Mutating a nanobody against a DUF3598 domain-containing protein

The target is a DUF3598 domain-containing protein from Synechococcales.

Target sequence: MPSSNRRANLLDHNAGHWEGSFIRLDGQGLESERFGTRLHVQELDGQIEAALTYLNTGKVATMRFVDPPDLMTISPEGHWSLGPDKTGPWPAVMELCLVDGERRRRVVVRHGAERLESVVVVVEARPGVADPAPAQPLRAVLVEGDEAPASCSWQLTADLTLTTALERRFGDPLAVKLCWQPEPGRRLVIERGYGANGLPQAQPAVLARLDHLGPKPW

Starting nanobody, numbered sequentially along the chain: QVQLAETGGGLVQPGGARTLSCAASESIDDFAMIGWYRQAPGKPRELVAEIEFDDYKRYGDSLKGRFTISRDNAANTVNLQMNNLAPEDTALYYCNAFDSNPARGKHYWGQGTQVTVSS

A model of the two together, with the target as the first chain:
């Protein structure tokens, strides 16, 4: 019972086929590579299987699990995050995904021991759905504003913002927040964080901010 | 439980070459990233080289193109070719892998293999 809604929430919103553009940014926010992807998420023999094909090489990365592990956060709307069981003086890799019907945005964020080293942006849509990737080359733009200490915001695409630390030190909290505005007046947010002890913070509410009443939902 | 085992360390003269190998108890294709770190006495551990599942490679800034990482799927190893070694390359070299399986979400480290460059 406790994980049954999580499994259904993941499959209901993420199962099936996705076509994507995988775009890698370096630690300065500059695009270093880009290629197409195909993803198939399905339930086979009681397991959830995600098979990601890298179209530039034909290689397939396959992940399988029976139930979504406790380390995976999954909202009722099918947004999800993955990351390590703990952080330490070694690299931390977090993956965050926001889903809006037939479109989704997925990022993979790598913090090295001392700094942000890489951000992968994957622009994904169901087959046949128009959702063009940003013009090549992508350059993340630092967004001016009041951020939490040691955090900065990067505008990754016109509608997608990443907030995280650019510099990192073991013993400091570490978090990644992804904000997607798939259409005017509507904002989706997911966050994953680790405390100073390197352990996951209490599962943050994955907030789909929806505004069906007016232009200023905030 | 994932285990990583490093081989290939030892004593080498300046200008020499050496290949380190990391063998994994599970398929190296099960990792989102796998590679090498090193730690010299009194210094912090630093990235040497890393290869991701898609063969994207990352090297530490101080290596100046002298080191090459490669994947050997048949042997199930990740290898580090080190050329033109200098005394400042003396360090304990560790294999590191990050598990792409969401059920584990975990870094694994080997015990390390010592490389010593001395005349």
């Amino acid at each position: 019972m406790p994980s049954s809604n999580r499994r259904a929430n993941l499959l209901d919103h993420n199962a099936g086929h996705w076509e994507g553009s995988f775009i890698r940014l370096d630690g300065q926010g500059l695009e270093s590579e880009r290629f197409g992807t195909r993803l198939h998420v399905q339930e086979l023999d009681g397991q959830i299987e995600a098979a990601l094909t890298y179209l530039n090489t034909g290689k397939v990365a396959t992940m399988r699990f029976v139930d979504p592990p406790d380390l995976m956060t999954i909202s009722p709307e099918g947004h999800w995050s993955l990351g390590p069981d703990k952080t330490g003086p070694w690299p931390a890799v977090m993956e965050l995904c926001l889903v809006d019907g037939e479109r989704r945005r997925r990022v993979v964020v790598r913090h090295g021991a001392e700094r942000l080293e890489s951000v992968v942006v994957v622009v994904e849509a169901r087959p046949g759905v128009a959702d063009p990737a940003p013009a090549q080359p992508l350059r993340a733009v630092l967004v001016e504003g009041d951020e939490a200490p040691a955090s900065c915001s990067w505008q990754l695409t016109a509608d997608l913002t990443l907030t995280t630390a650019l510099e990192r030190r073991f013993g400091d909290p570490l978090a990644v927040k992804l904000c997607w505005q798939p259409e005017p007046g509507r904002r989706l947010v997911i966050e994953r964080g680790y405390g100073a002890n390197g352990l996951p913070q209490a599962q943050p509410a994955v907030l789909a901010r929806l505004d069906h009443l007016g232009p200023k939902p905030w | 439980q994932v285990q990583l085992a490093e081989t290939g360390g030892g004593l080498v003269q300046p200008g020499g070459a050496r290949t380190l190998s990391c063998a994994a108890s599970e398929s190296i294709d099960d990792f989102a990233m796998i590679g090498w770190y090193r730690q010299a006495p009194g210094k912090p551990r630093e990235l040497v080289a890393e290869i991701e599942f898609d063969d994207y490679k990352r090297y530490g800034d101080s290596l100046k193109g002298r080191f090459t990482i490669s994947r050997d799927n048949a042997a199930n190893t990740v290898n580090l070719q080190m050329n033109n070694l200098a005394p400042e390359d003396t360090a304990l070299y560790y294999c590191n892998a990050f598990d792409s399986n969401p059920a584990r979400g975990k870094h694994y480290w080997g015990q390390g293999t010592q490389v010593t460059v001395s005349s």

All structures here are computed, and every binding outcome is a prediction drawn from them rather than a measurement.

The first mutant is Tyr56Arg, in the binder's CDR2, where the tyrosine rests against target Arg24 and Glu33. With this mutation, predicted affinity falls sharply. The model finds no reliable way to dock the mutant. A flat ring probably suits this spot better than a flexible side chain that brings positive charge toward Arg24. The starting design remains the incumbent, the best design so far.

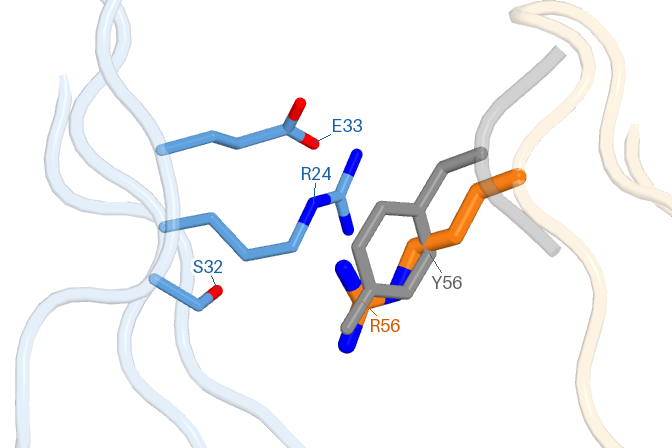
Tyr56Arg near target Arg24, Ser32 and Glu33, with the old side chain gray, the new one orange and target residues blue. Dashes in these pictures mark polar contacts in a single prediction; the text counts only contacts that most of the models share.

Phe53Pro alters another CDR2 residue, which contacts target Tyr54, Lys59, Val60 and Ala61 and makes a backbone hydrogen bond to Lys59. The modelled interaction loses much of the incumbent's strength, and again no convincing complex emerges. Proline removes the aromatic ring, lacks a backbone NH and restricts the loop's shape, any of which could be responsible. Phe53 stays.

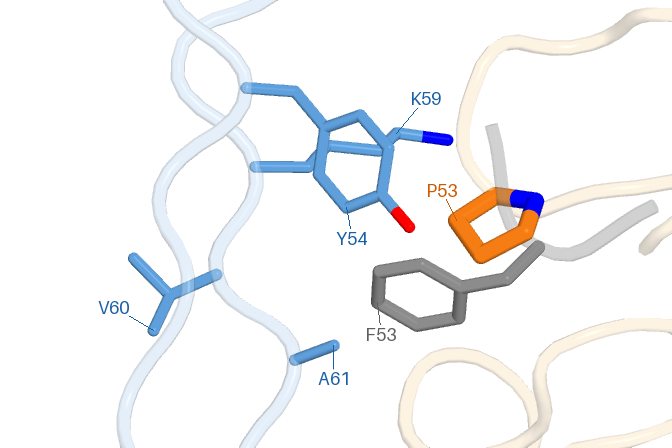
Phe53Pro with target Tyr54, Lys59, Val60 and Ala61.

Pro102Asn replaces a CDR3 proline that lies against target Met63 and Leu82. Per the model, the mutation probably enhances recognition greatly, and the mutant becomes the incumbent. Asn102 itself makes no lasting contact. Elsewhere, binder Asp29 gains a salt bridge to target Lys59, binder Asp54 meets target Phe35, and binder Asn101 meets target Thr62. Removing the rigid proline may let the loop, and the binder with it, settle into a better position.

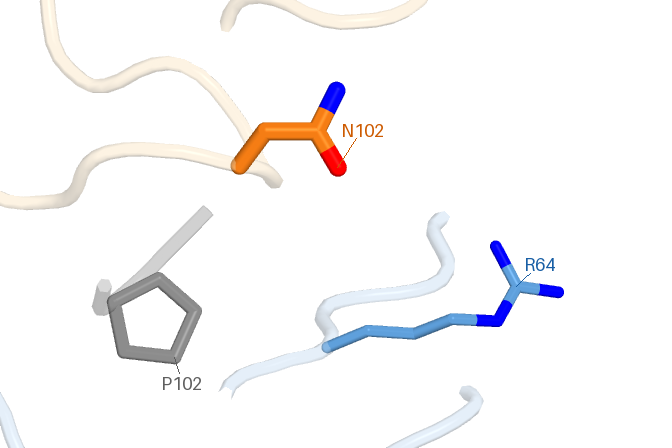
Pro102Asn near target Arg64, with the old binder superimposed on the new pose.

Gly105Trp puts a large ring in CDR3, where the glycine only grazes target Gly83, Pro84 and Asp85. With it applied, predicted binding is roughly maintained. The tryptophan spreads over target Leu71, Leu82, Gly83, Pro84, Val93, Met94 and Glu95 and hydrogen-bonds to the Val93 backbone. Binder Met33 and Ala103 also gain contacts, but binder Asn101 leaves target Thr62 and Met63, and binder Arg104 leaves Met63. The cost of fitting so bulky a ring may cancel the benefit. The incumbent is unchanged.

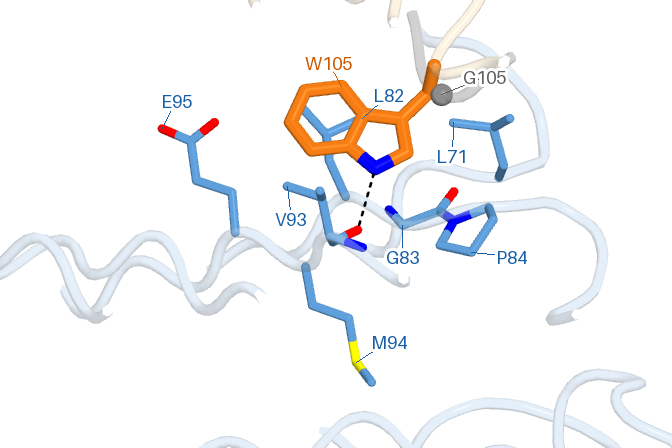
Gly105Trp with target Leu71, Leu82, Gly83, Pro84, Val93, Met94 and Glu95.

Gly105Tyr places a different ring at the same lightly engaged glycine. Predicted affinity rises, and this mutant becomes the incumbent. The tyrosine covers target Leu71, Leu82, Gly83 and Pro84 and hydrogen-bonds to Glu95, while binder His107 gains contact with target Pro91. Binder Asn101 and Arg104 lose the same contacts as with tryptophan, so those losses alone cannot explain the difference. Tyrosine's smaller ring and polar tip probably better match this nonpolar patch with its acidic edge.

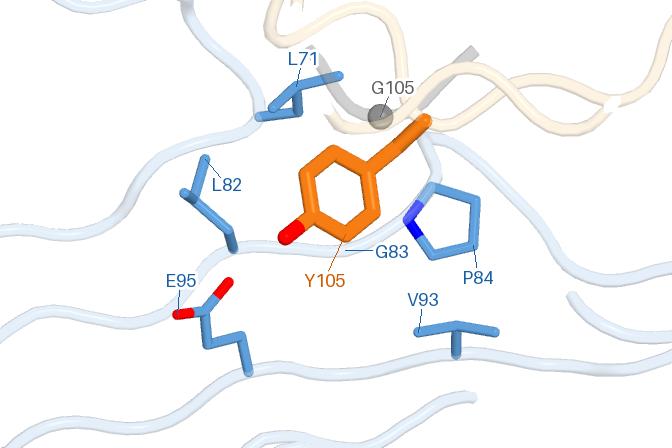
Gly105Tyr with target Leu71, Leu82, Gly83, Pro84, Val93 and Glu95.

The next mutant combines Glu52Lys in CDR2 with Ala103Val in CDR3. The glutamate forms a salt bridge with target Arg24, and the alanine touches target Met63. The computed interaction is far weaker than the incumbent's. Val103 reaches target Met63, Phe65, Pro69 and Leu82, but Lys52 loses the salt bridge and sits near the like charge of target Arg110. Charge reversal is the likelier culprit, although the two effects cannot be separated. Neither mutation is kept.

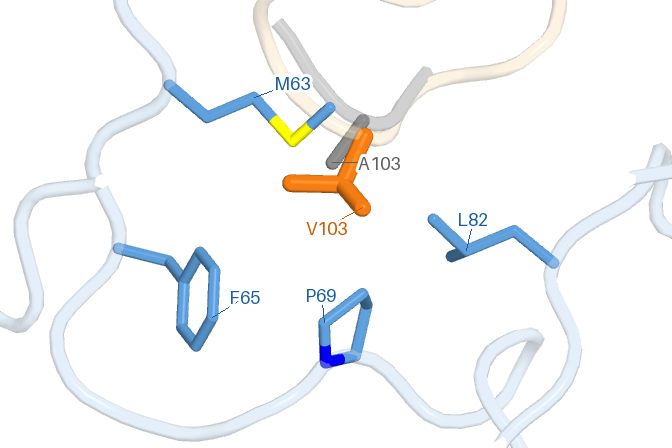
Ala103Val with target Met63, Phe65, Pro69 and Leu82.

Tyr56Ile and His107Lys also come together. Binder Tyr56 lies on target Arg24 and Glu33, while His107, in CDR3, sits against target Trp90 and Pro91 and hydrogen-bonds to the Pro91 backbone. The model suggests that recognition is severely impaired, and it cannot place the mutant with confidence. Each mutation removes a flat ring from the interface, so either or both could be at fault. The pair is discarded.

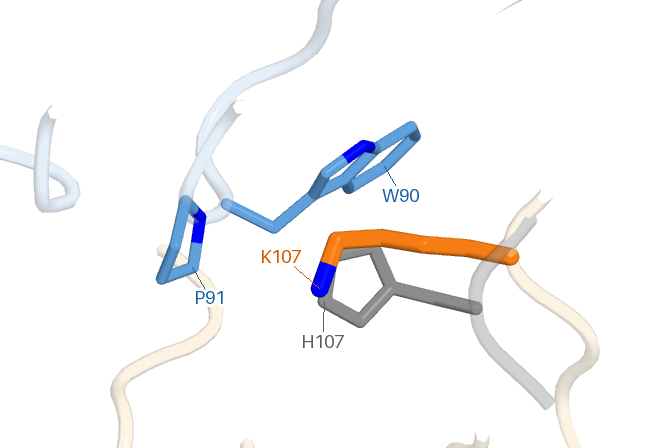
His107Lys with target Trp90 and Pro91.

Glu52Asp shortens the binder side chain that pairs with target Arg24, while keeping its charge. With it applied, binding is predicted to be greatly reduced. The salt bridge survives, and binder Tyr56 even gains packing and a hydrogen bond with target Ser32, so the contacts do not explain the loss. Possibly the shorter acid reaches Arg24 only by shifting CDR2 unfavorably. Glu52 stays.

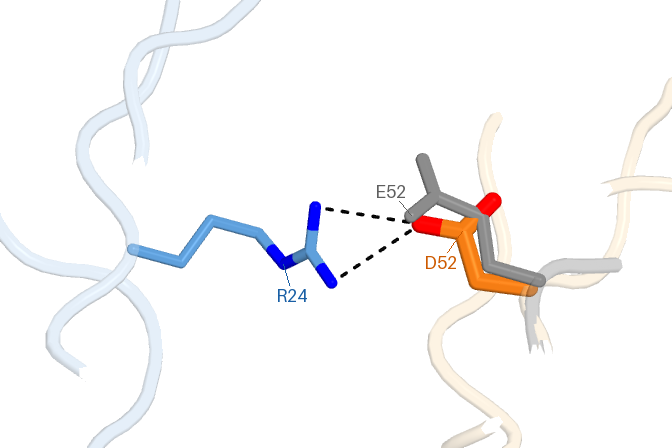
Glu52Asp with target Arg24.

Phe98Gly removes a CDR3 ring that touches target Val93. Modelled affinity drops steeply. Glycine has no persistent contact, binder His107 loses both its packing and its hydrogen bond to target Pro91, and binder Asp29 loses its salt bridge to target Lys59. Such scattered losses suggest that the phenylalanine supports the binder's loops as well as touching the target. It is retained.

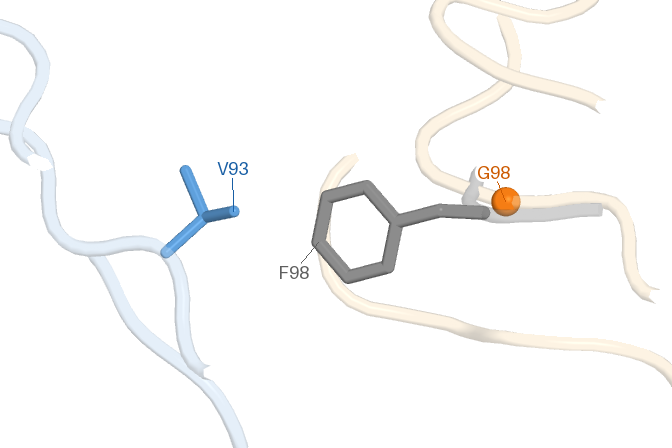
Phe98Gly with target Val93.

Tyr105Phe deletes the hydroxyl from the binder ring that covers target Leu71, Leu82, Gly83 and Pro84 and hydrogen-bonds to Glu95. The predicted interaction loses a great deal of strength against the incumbent. Phenylalanine keeps Leu82, Gly83 and Pro84 but gives up both Leu71 and the hydrogen bond. The hydroxyl probably helps seat the ring and makes it a better neighbor for the acidic Glu95. Tyr105 stays.

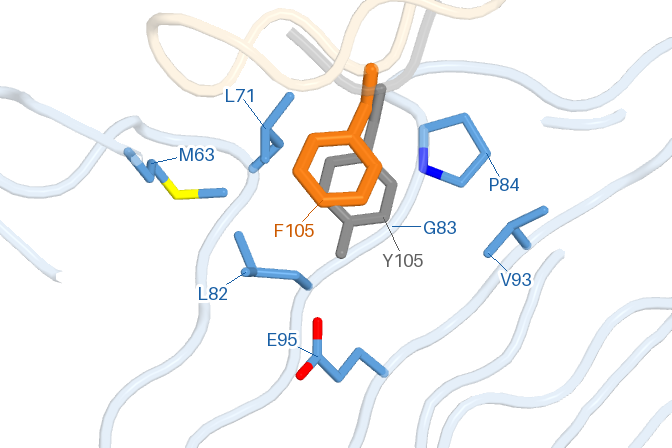
Tyr105Phe with target Met63, Leu71, Leu82, Gly83, Pro84, Val93 and Glu95.

Arg104Tyr and Tyr105Thr together move the tyrosine one place along CDR3. Binder Arg104 only brushes target Leu71, whereas Tyr105 spans the patch from Leu71 to Glu95. Per the model, the pair probably impairs recognition badly. Tyr104 likewise just skims Leu71, and Thr105 holds only Gly83 and Pro84. Threonine has a hydroxyl but seems too short to fill the site, though a cost from Tyr104 cannot be excluded. The incumbent stands.

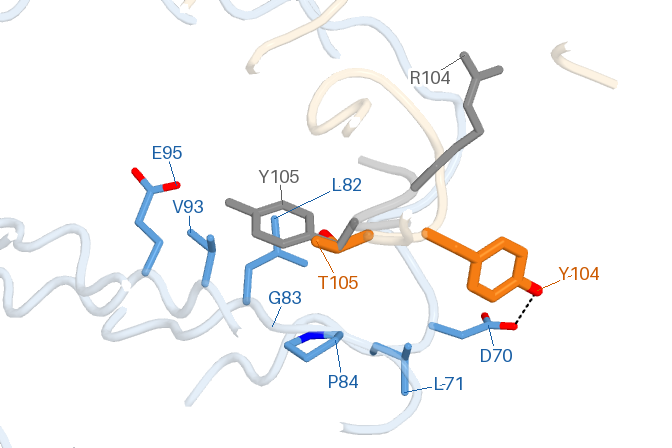
Tyr105Thr and Arg104Tyr with target Asp70, Leu71, Leu82, Gly83, Pro84, Val93 and Glu95.

Tyr56Phe deletes the hydroxyl from the CDR2 ring lying on target Arg24 and Glu33. With it applied, binding is expected to stay about the same. Phenylalanine keeps both contacts, which suggests that the ring does the work here, while the hydroxyl matters much less than at position 105. With no clear gain, the incumbent keeps Tyr56.

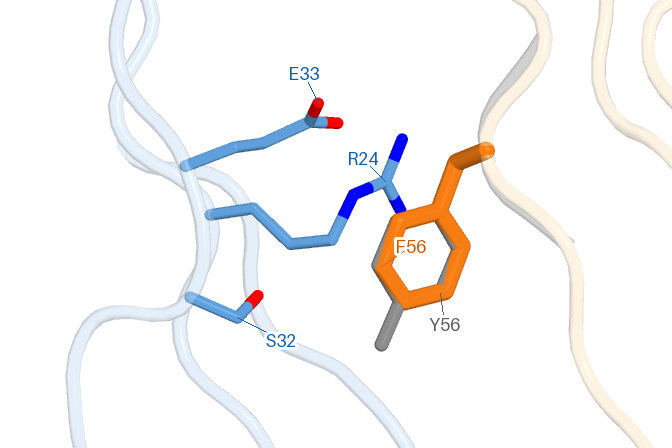
Tyr56Phe with target Arg24, Ser32 and Glu33.

Met33Phe in CDR1 is paired with Asn101Ile in CDR3. The methionine touches target Arg110, and the asparagine has only glancing contact with target Thr62 and Met63. Computed affinity rises, and the double mutant becomes the incumbent. Phe33 contacts both Arg110 and Val93 of the target, and Ile101 meets target Ala61. Binder Tyr37 also gains target Trp90, and binder Tyr105 gains Val93. Added nonpolar packing is the likely benefit, but neither mutation can be credited alone. The gain comes despite the loss of binder Asp55's salt bridge to target Lys59 and Tyr105's hydrogen bond to target Glu95, so that bond is probably not all that tyrosine offers.

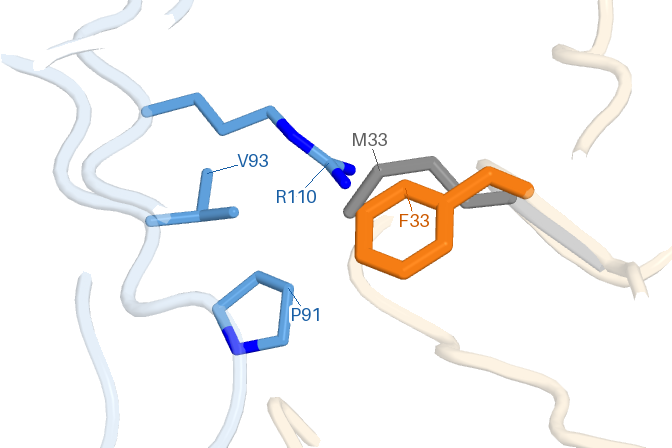
Met33Phe with target Pro91, Val93 and Arg110.

Glu52Gln neutralizes the binder's salt-bridge partner for target Arg24 without changing its length. The modelled interaction loses strength against the incumbent. Glutamine makes a hydrogen bond to Arg24 instead. The Asp55 and Tyr105 bonds just lost return, but binder Tyr56 slips off target Glu33 and binder Arg58 off target Arg110. Taken with the steeper fall for aspartate, albeit in an earlier incumbent, this suggests that both reach and charge count. Glu52 is retained.

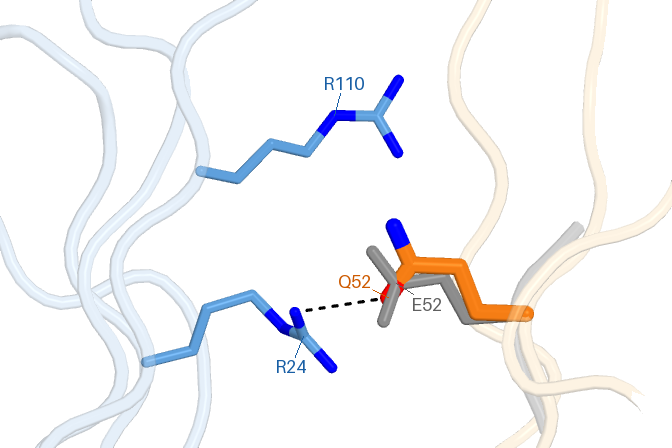
Glu52Gln with target Arg24 and Arg110.

Arg58Val removes a CDR2 arginine that lies against target Arg110, close to the like charges of both that residue and target Arg24. The model indicates that recognition probably suffers heavily. Valine makes no stable contact, and binder Tyr37 loses target Trp90, although binder Glu52 and Tyr56 gain contacts with target Arg24 and Ser32, respectively. Arginines can stack despite their charge, and the nearby binder acids Glu50 and Glu52 may offset the repulsion. The packing seems to be worth more than its electrostatic cost, and Arg58 stays.

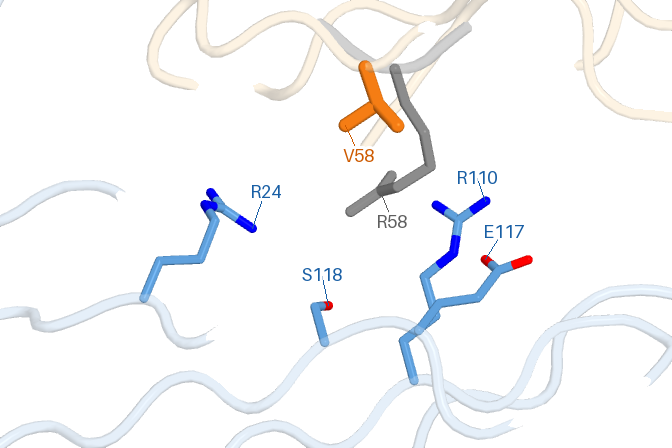
Arg58Val with target Arg24, Arg110, Glu117 and Ser118.

The best design overall carries Met33Phe, Asn101Ile, Pro102Asn and Gly105Tyr. It is predicted to bind far better than the starting nanobody, with a confidently modelled interface.

Final sequence: QVQLAETGGGLVQPGGARTLSCAASESIDDFAFIGWYRQAPGKPRELVAEIEFDDYKRYGDSLKGRFTISRDNAANTVNLQMNNLAPEDTALYYCNAFDSINARYKHYWGQGTQVTVSS

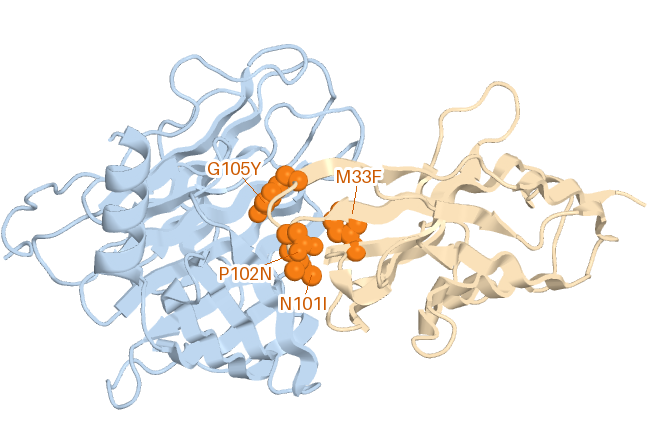
The final complex, with the target pale blue, the binder pale orange and the side chains that differ from the start shown as orange spheres.

Against the target's basic patch, the predictions favor a full-length acid, binder Glu52, facing target Arg24, together with Arg58 lying on target Arg110 and a tyrosine or phenylalanine ring at position 56. They also favor keeping binder Phe53 against the target's Lys59 to Ala61 stretch. Salt bridges from binder Asp29, Glu50, Asp54 and Asp61 complete the modelled charged interface, though those residues are not mutated here.

On the more nonpolar surface, the predictions favor tyrosine at binder position 105 over target Leu71 and Leu82 to Pro84, Phe98 against target Val93, and the Phe33 and Ile101 pair reaching target Val93, Arg110 and Ala61. Binder His107, Tyr37 and Trp109 gather around target Trp90, and asparagine is preferred to proline at binder position 102. The changes to avoid are proline at 53, arginine at 56, a shortened, neutral or probably positive residue at 52, small side chains at 58 and 98, and loss of the hydroxyl at 105. Extra contacts or fewer like charges do not by themselves ensure better predicted binding.